The target is a bacterial blue (type 1) copper domain-containing protein.

Target sequence: MRTTSILILATSLLTGVAHAADITGTVTLSGTPPAEKPITPLKDDPTCGKFHTEMPMTKFFVVGASKELADVVVMLKGVPAKPAVASAKPVVMDQKGCLYIPQIVAIQTGQKLLVKNSDPTLHNVHTQPAVPANKEENHAQMAGGADLSFSFTAAENFLKFKCDVHTWMFAWVTVVDHPYFAVTGKDGKFTIKDVPPGKYTVTALHRKAAPGGVDKEVDVAASGATADFTLEIK

Starting binder sequence: SIAEEMKKILRAIYAILSKINKEIQAQLDPDYDDLYDFDPDDDDEYAGHSEDEKKHKKEQFALIDELSVVNKKMVAVLLMLNALDQ

The predicted pose of the binder on its target:
Amino acid sequence: MRTTSILILATSLLTGVAHAADITGTVTLSGTPPAEKPITPLKDDPTCGKFHTEMPMTKFFVVGASKELADVVVMLKGVPAKPAVASAKPVVMDQKGCLYIPQIVAIQTGQKLLVKNSDPTLHNVHTQPAVPANKEENHAQMAGGADLSFSFTAAENFLKFKCDVHTWMFAWVTVVDHPYFAVTGKDGKFTIKDVPPGKYTVTALHRKAAPGGVDKEVDVAASGATADFTLEIK
Amino acid sequence: SIAEEMKKILRAIYAILSKINKEIQAQLDPDYDDLYDFDPDDDDEYAGHSEDEKKHKKEQFALIDELSVVNKKMVAVLLMLNALDQ
Repeated sequence: MRTTSILILATSLLTGVAHAADITGTVTLSGTPPAEKPITPLKDDPTCGKFHTEMPMTKFFVVGASKELADVVVMLKGVPAKPAVASAKPVVMDQKGCLYIPQIVAIQTGQKLLVKNSDPTLHNVHTQPAVPANKEENHAQMAGGADLSFSFTAAENFLKFKCDVHTWMFAWVTVVDHPYFAVTGKDGKFTIKDVPPGKYTVTALHRKAAPGGVDKEVDVAASGATADFTLEIK
Repeated sequence: SIAEEMKKILRAIYAILSKINKEIQAQLDPDYDDLYDFDPDDDDEYAGHSEDEKKHKKEQFALIDELSVVNKKMVAVLLMLNALDQ
């Protein structure tokens, strides 16, 4: 009876300590985004143009019917650095139809980014970091070539990836020096997982609407928090 | 070896091309990745612009053309380096 009570107390302590909580929310766009433009040099390219039956369009703003904004990086600011563990799942970015897919990704410092070439043509993957600790790389990737692997050691927002052969091909990789971030999908929703209770500054970044970020103060309870953002077109 | 000396030369050429690439990019407007939908031969692209603005846009297109040439040379060097590693 009394030894059973000690075991129950220890089990209760372990379950009570296991909870970190999620920050969830929705990002919306205020105002009317500029119209997306035809990627004419892609369609006119004698090789890449054949991959598209319709005119490929830019995706500077991916906006839902209720103004839900995709491709927003949402992250905590001012938290202690924590690089990814060696077993962290890689993020995958593909080159398909002579485009980077997805165009906006986020990774943790030390986390692998795999870049695939699904096109039956040559691409090169040329990184252009702004932060000196992040290495500039340039790799030719033949049709059927092996996946390229990248990782970065310093935080950097919207680190540019480009193809030099195909001048319209860009992607932007945000490198976060801790695990508390997410990227919004087509529904504008995000989930930042496993946040310890406390007060945080949460920032929402969008390459066109908010490249410097929009900050919100969030008080994370043991049950989590909700943080909604509205980004404005400038 | 001949292959190792060739790689040293190719890496030096790449470094020169990379410097030229950066010098050209430094002369482009900050959002140069949007210029690919601009047609320098279409008079409507210049509608409402002063003569100085038209000159600037044509200079930006000339820089993009130069950048394209430099970029193709950089990729050719990468392919030669890859071939020497096979």

All structures and binding effects described here come from computation, not from measurement.

If the binder is given Y14->R and D34->Y, it is predicted to bind the target far worse. Beforehand, Y14 in the binder's first helix hydrogen-bonds to and rests against target N138, while D34 in its second helix forms a salt bridge with target K208. The edited binder cannot be placed reliably, so its contacts are unknown, and neither edit can be blamed alone. The start remains the parent sequence, the one that receives the next edit.

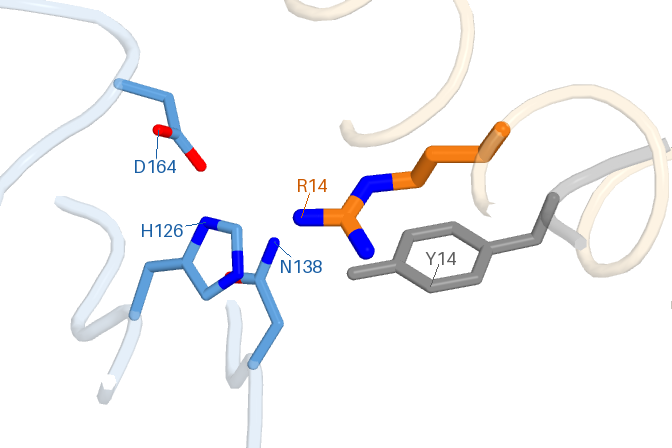
Y14->R with the variant overlaid on the parent's pose, showing the old side chain in gray, the new one in orange and target H126, N138 and D164 in blue. Dashes in these pictures mark polar contacts in a single prediction; some don't hold up in repeat predictions, and the text doesn't count them.

Now, when it comes to D37->Q, predicted binding gets better. In the second helix, the aspartate only grazes target K37 and P38, whereas glutamine lies against target T58 and W168 and hydrogen-bonds to the W168 backbone. Its extra length and ability to donate a hydrogen bond probably suit this loop. Neighbors adjust too: binder D34 gains a salt bridge with target R207, and binder Y36 leaves W168. This design becomes the parent sequence.

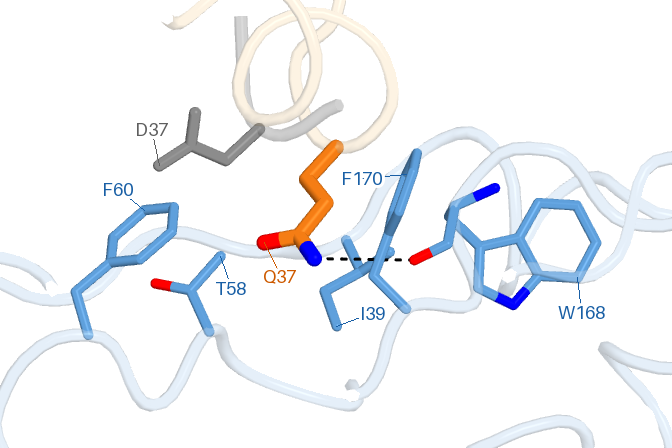
D37->Q with the old binder overlaid on the new pose, beside target I39, T58, F60, W168 and F170.

N82->F, in the binder's third helix, has a neutral influence on modelled binding. Asparagine skims target A140, while phenylalanine settles against target M142. The added hydrophobic contact brings no evident benefit, and the edit is not kept.

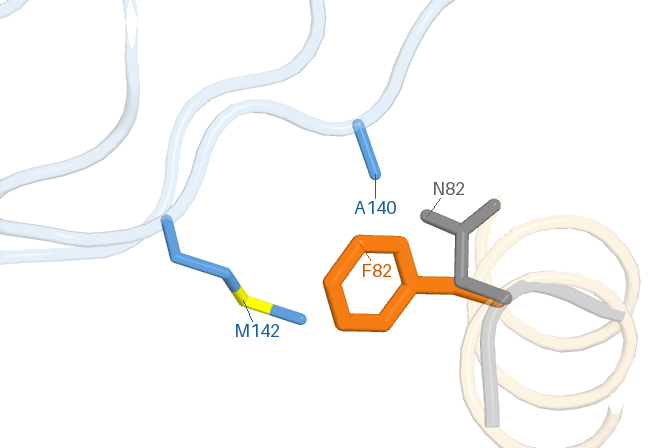
N82->F beside target A140 and M142.

For L78->S, the computed verdict is strongly destabilizing for binding. This third-helix leucine leans on target N138, but serine makes no lasting contact, and binder Y14 also loses its hydrogen bond to N138. Leucine's bulk may hold this patch together. The parent sequence keeps L78.

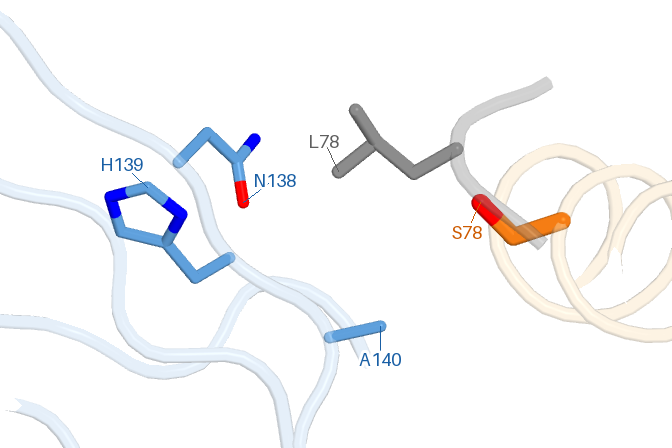
L78->S beside target N138, H139 and A140.

The D34->T design is expected to bind about as well as the parent sequence. Threonine stays against target F60 but gives up the salt bridges to target R207 and K208, while binder Q25 gains a hydrogen bond to target Q128. Those charge pairs may therefore be dispensable. The edit is not carried forward.

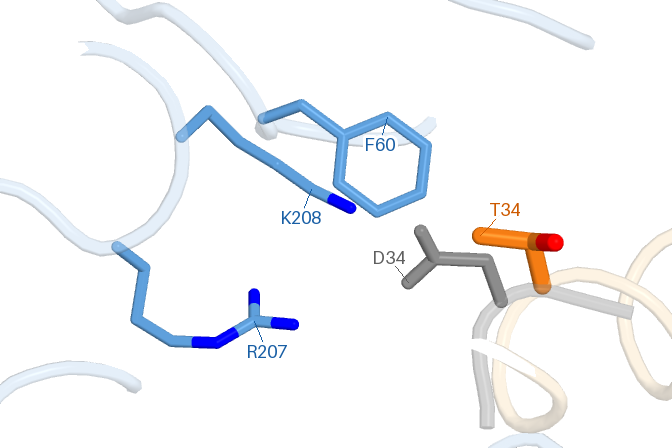
D34->T beside target F60, R207 and K208.

As for M74->V, the binder ends up with far worse predicted binding. The third-helix methionine only brushes target H126 and N138, and the valine design has no dependable bound structure, so contacts do not explain the drop. One possibility is that a shorter, beta-branched side chain supports the helix poorly. M74 stays.

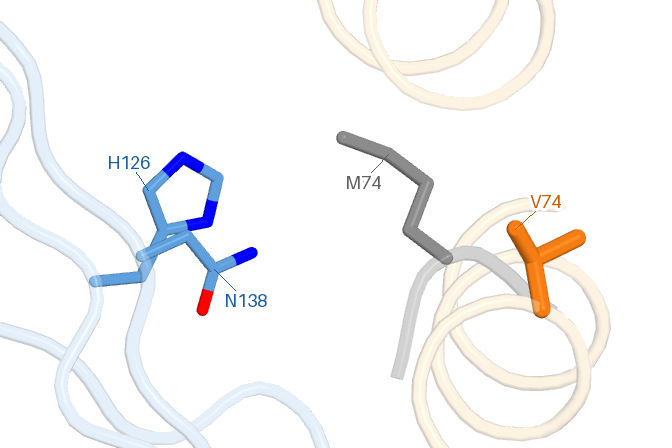
M74->V with the variant overlaid on the parent's pose, beside target H126 and N138.

Given L79->R, the binder is expected to bind worse. This third-helix leucine sits against target L122 and A140, while arginine retains only L122. Farther away, binder F38 loses contact with target F60. A charged side chain seems a poor match for the nonpolar patch, and the parent sequence is unchanged.

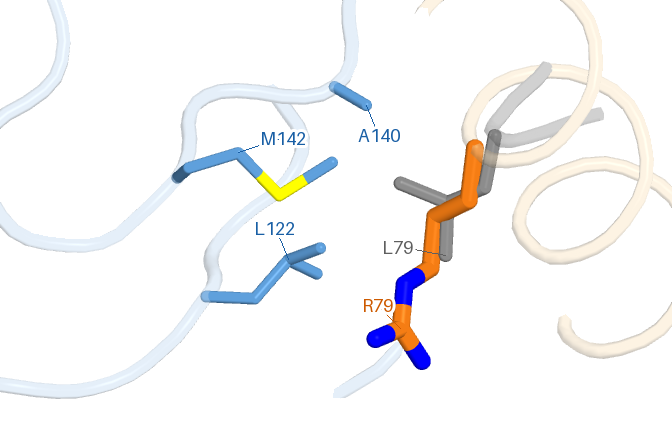
L79->R beside target L122, A140 and M142.

When it comes to N21->E, modelled binding gets far better. The first-helix asparagine hardly reaches target Q128, but glutamate hydrogen-bonds to it and forms a salt bridge with target K162. These gains apparently outweigh the nearby negative charge of target E136. In addition, binder Q25 hydrogen-bonds to Q128, and binder N71 switches its hydrogen bond from target D164 to K162. This design is the new parent sequence.

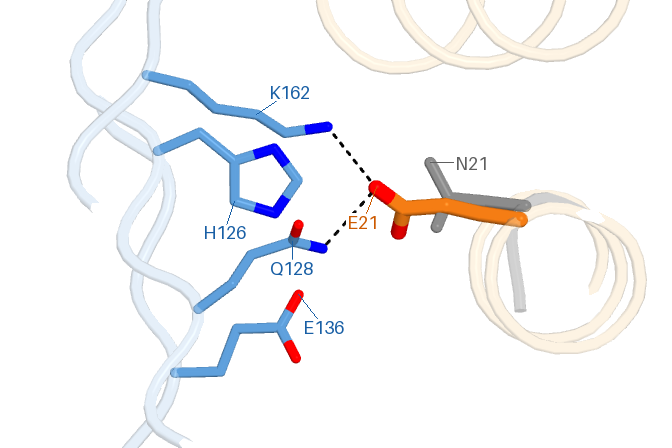
N21->E beside target H126, Q128, E136 and K162.

Together, Y14->T and D33->I within the binding region have a neutral influence on predicted binding. Threonine loses tyrosine's hydrogen bond to target N138. In the second helix, isoleucine gives up aspartate's salt bridge to target K160, keeps contact with K160 and F170, and reaches target K162 and W172. Binder E21 also loses its salt bridge. Gains and losses may cancel, or each edit may matter little. Neither is kept.

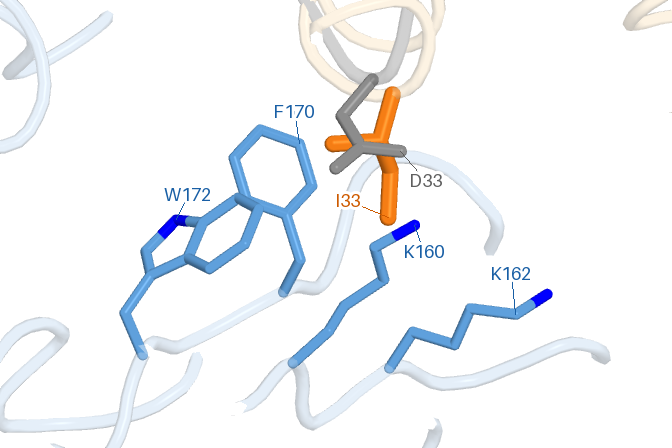
D33->I beside target K160, K162, F170 and W172.

For E45->F, the computed verdict is neutral for binding. The glutamate, in a binder loop, forms a salt bridge with target K37, while phenylalanine finds no stable partner. That charge pair seems to contribute little, and the parent sequence stands.

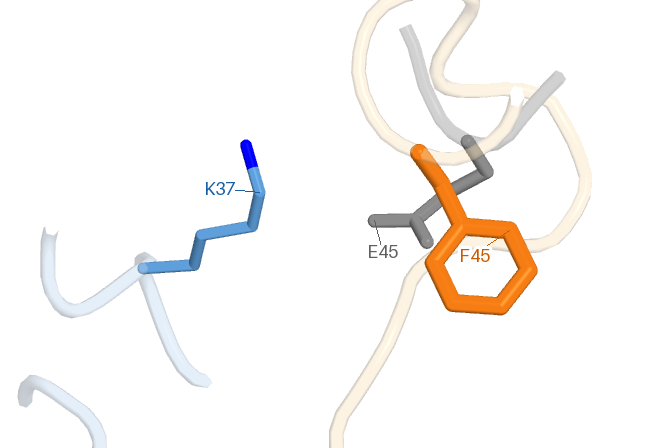
E45->F beside target K37.

The design with Q25->N and L78->G is predicted to bind far worse. In the first helix, the shorter asparagine loses glutamine's hydrogen bond to target Q128, while glycine at 78 removes the contact with target N138. The salt bridge from binder E21 to target K162 also disappears. The result echoes L78->S, suggesting that losing leucine is again costly, though the two edits are not separated here. Both are dropped.

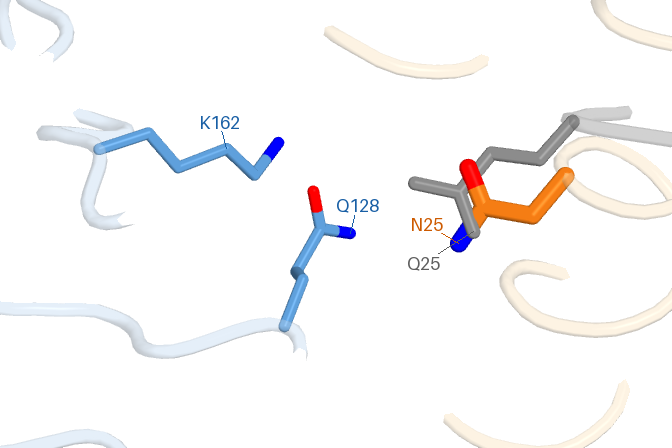
Q25->N beside target Q128 and K162.

As for D33->E with Y36->A, the binder ends up binding better in the model. Glutamate preserves the salt bridge to target K160 and the contact with target F170, and extends to target W172. One helical turn away, alanine still meets F170 but loses tyrosine's contact with target T167. Binder Q37 also loses its hydrogen bond to the target backbone. Longer reach with the same charge may help, as may removing a bulky ring, so the credit belongs to the pair. Both edits enter the parent sequence.

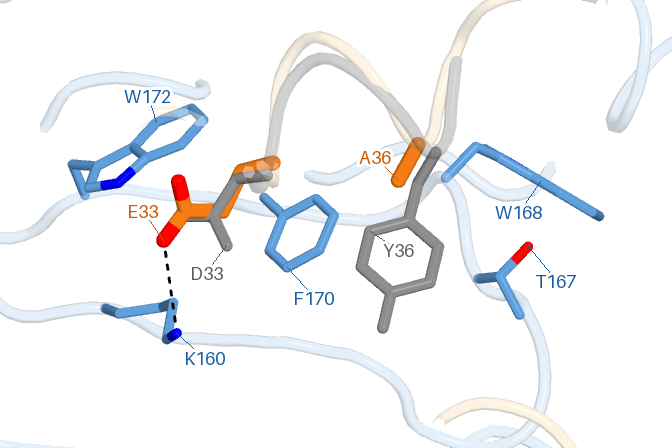
D33->E and Y36->A beside target K160, T167, W168, F170 and W172.

E45->Q in the binder's loop has a neutral influence on computed binding. The salt bridge to target K37 fades to a glancing contact. As with phenylalanine, losing the charge appears to cost little. The parent sequence retains E45.

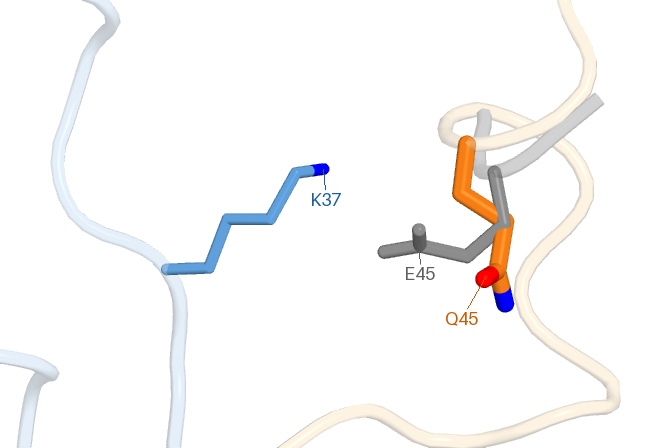
E45->Q beside target K37.

For E21->N, the predicted verdict is destabilizing for binding. Restoring asparagine replaces the hydrogen bond to target Q128 and the salt bridge to target K162 with faint contacts, and binder N71 turns back to target D164. This reversal supports the value of glutamate here, and E21 stays.

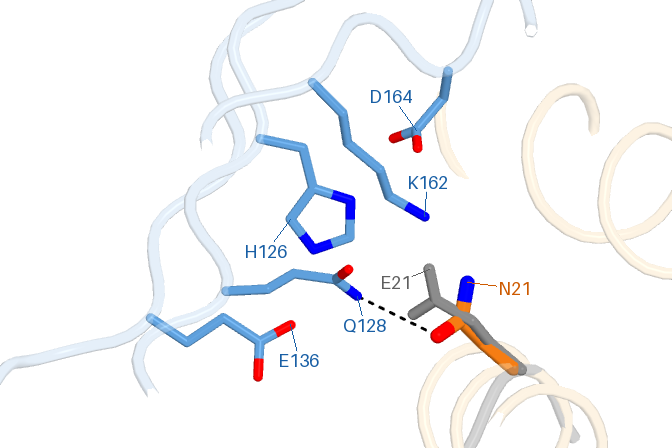
E21->N beside target H126, Q128, E136, K162 and D164.

The Q25->S design is expected to bind about as well as the parent sequence. Serine loses the hydrogen bond to target Q128, while binder Y32 gains contact with target F170. Tolerance of a short side chain here points to glycine as the likelier problem in the design with Q25->N and L78->G. The edit is not kept.

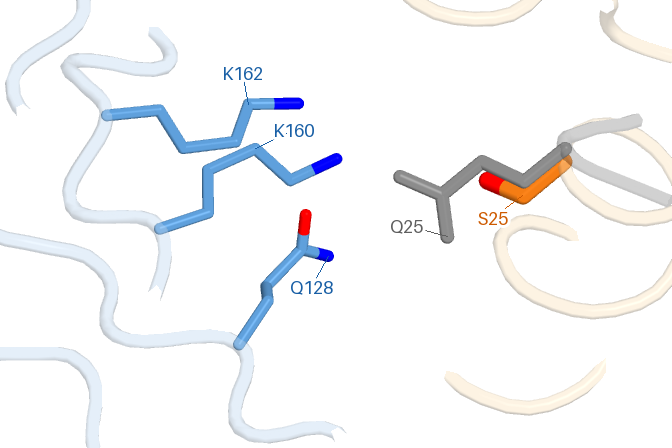
Q25->S beside target Q128, K160 and K162.

The best design overall carries N21->E, D33->E, Y36->A and D37->Q. It has a confidently modelled interface and is predicted to bind far better than the start.

Final binder sequence: SIAEEMKKILRAIYAILSKIEKEIQAQLDPDYEDLAQFDPDDDDEYAGHSEDEKKHKKEQFALIDELSVVNKKMVAVLLMLNALDQ

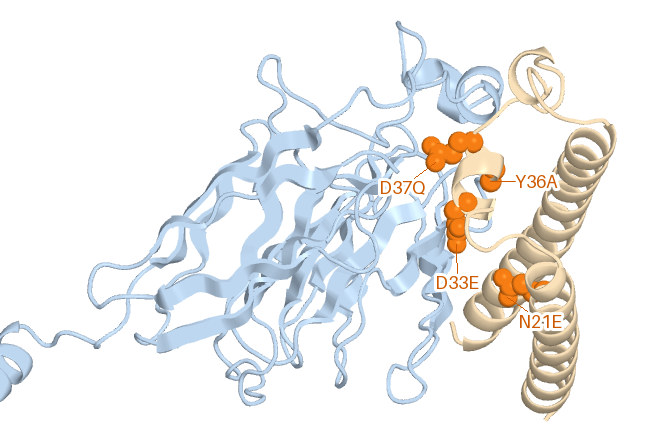
The whole final complex, with the target in pale blue, the binder in pale orange and the side chains that differ from the start as orange spheres.

Against this target, the predictions favor long polar side chains that reach their partners: glutamate at binder position 21 for target Q128 and K162, and glutamine at 37 for target T58, F60 and W168. They also favor glutamate at 33 together with alanine at 36, facing the target patch of K160, F170 and W172. Along the binder's third helix, they favor keeping the nonpolar M74, L78 and L79.

They disfavor asparagine at 21, valine at 74, very small residues at 78, arginine at 79, and the combination of arginine at 14 with tyrosine at 34. The salt bridges from binder positions 34 and 45, the hydrogen bond from 25 and an added aromatic ring at 82 each appear to matter little to predicted binding.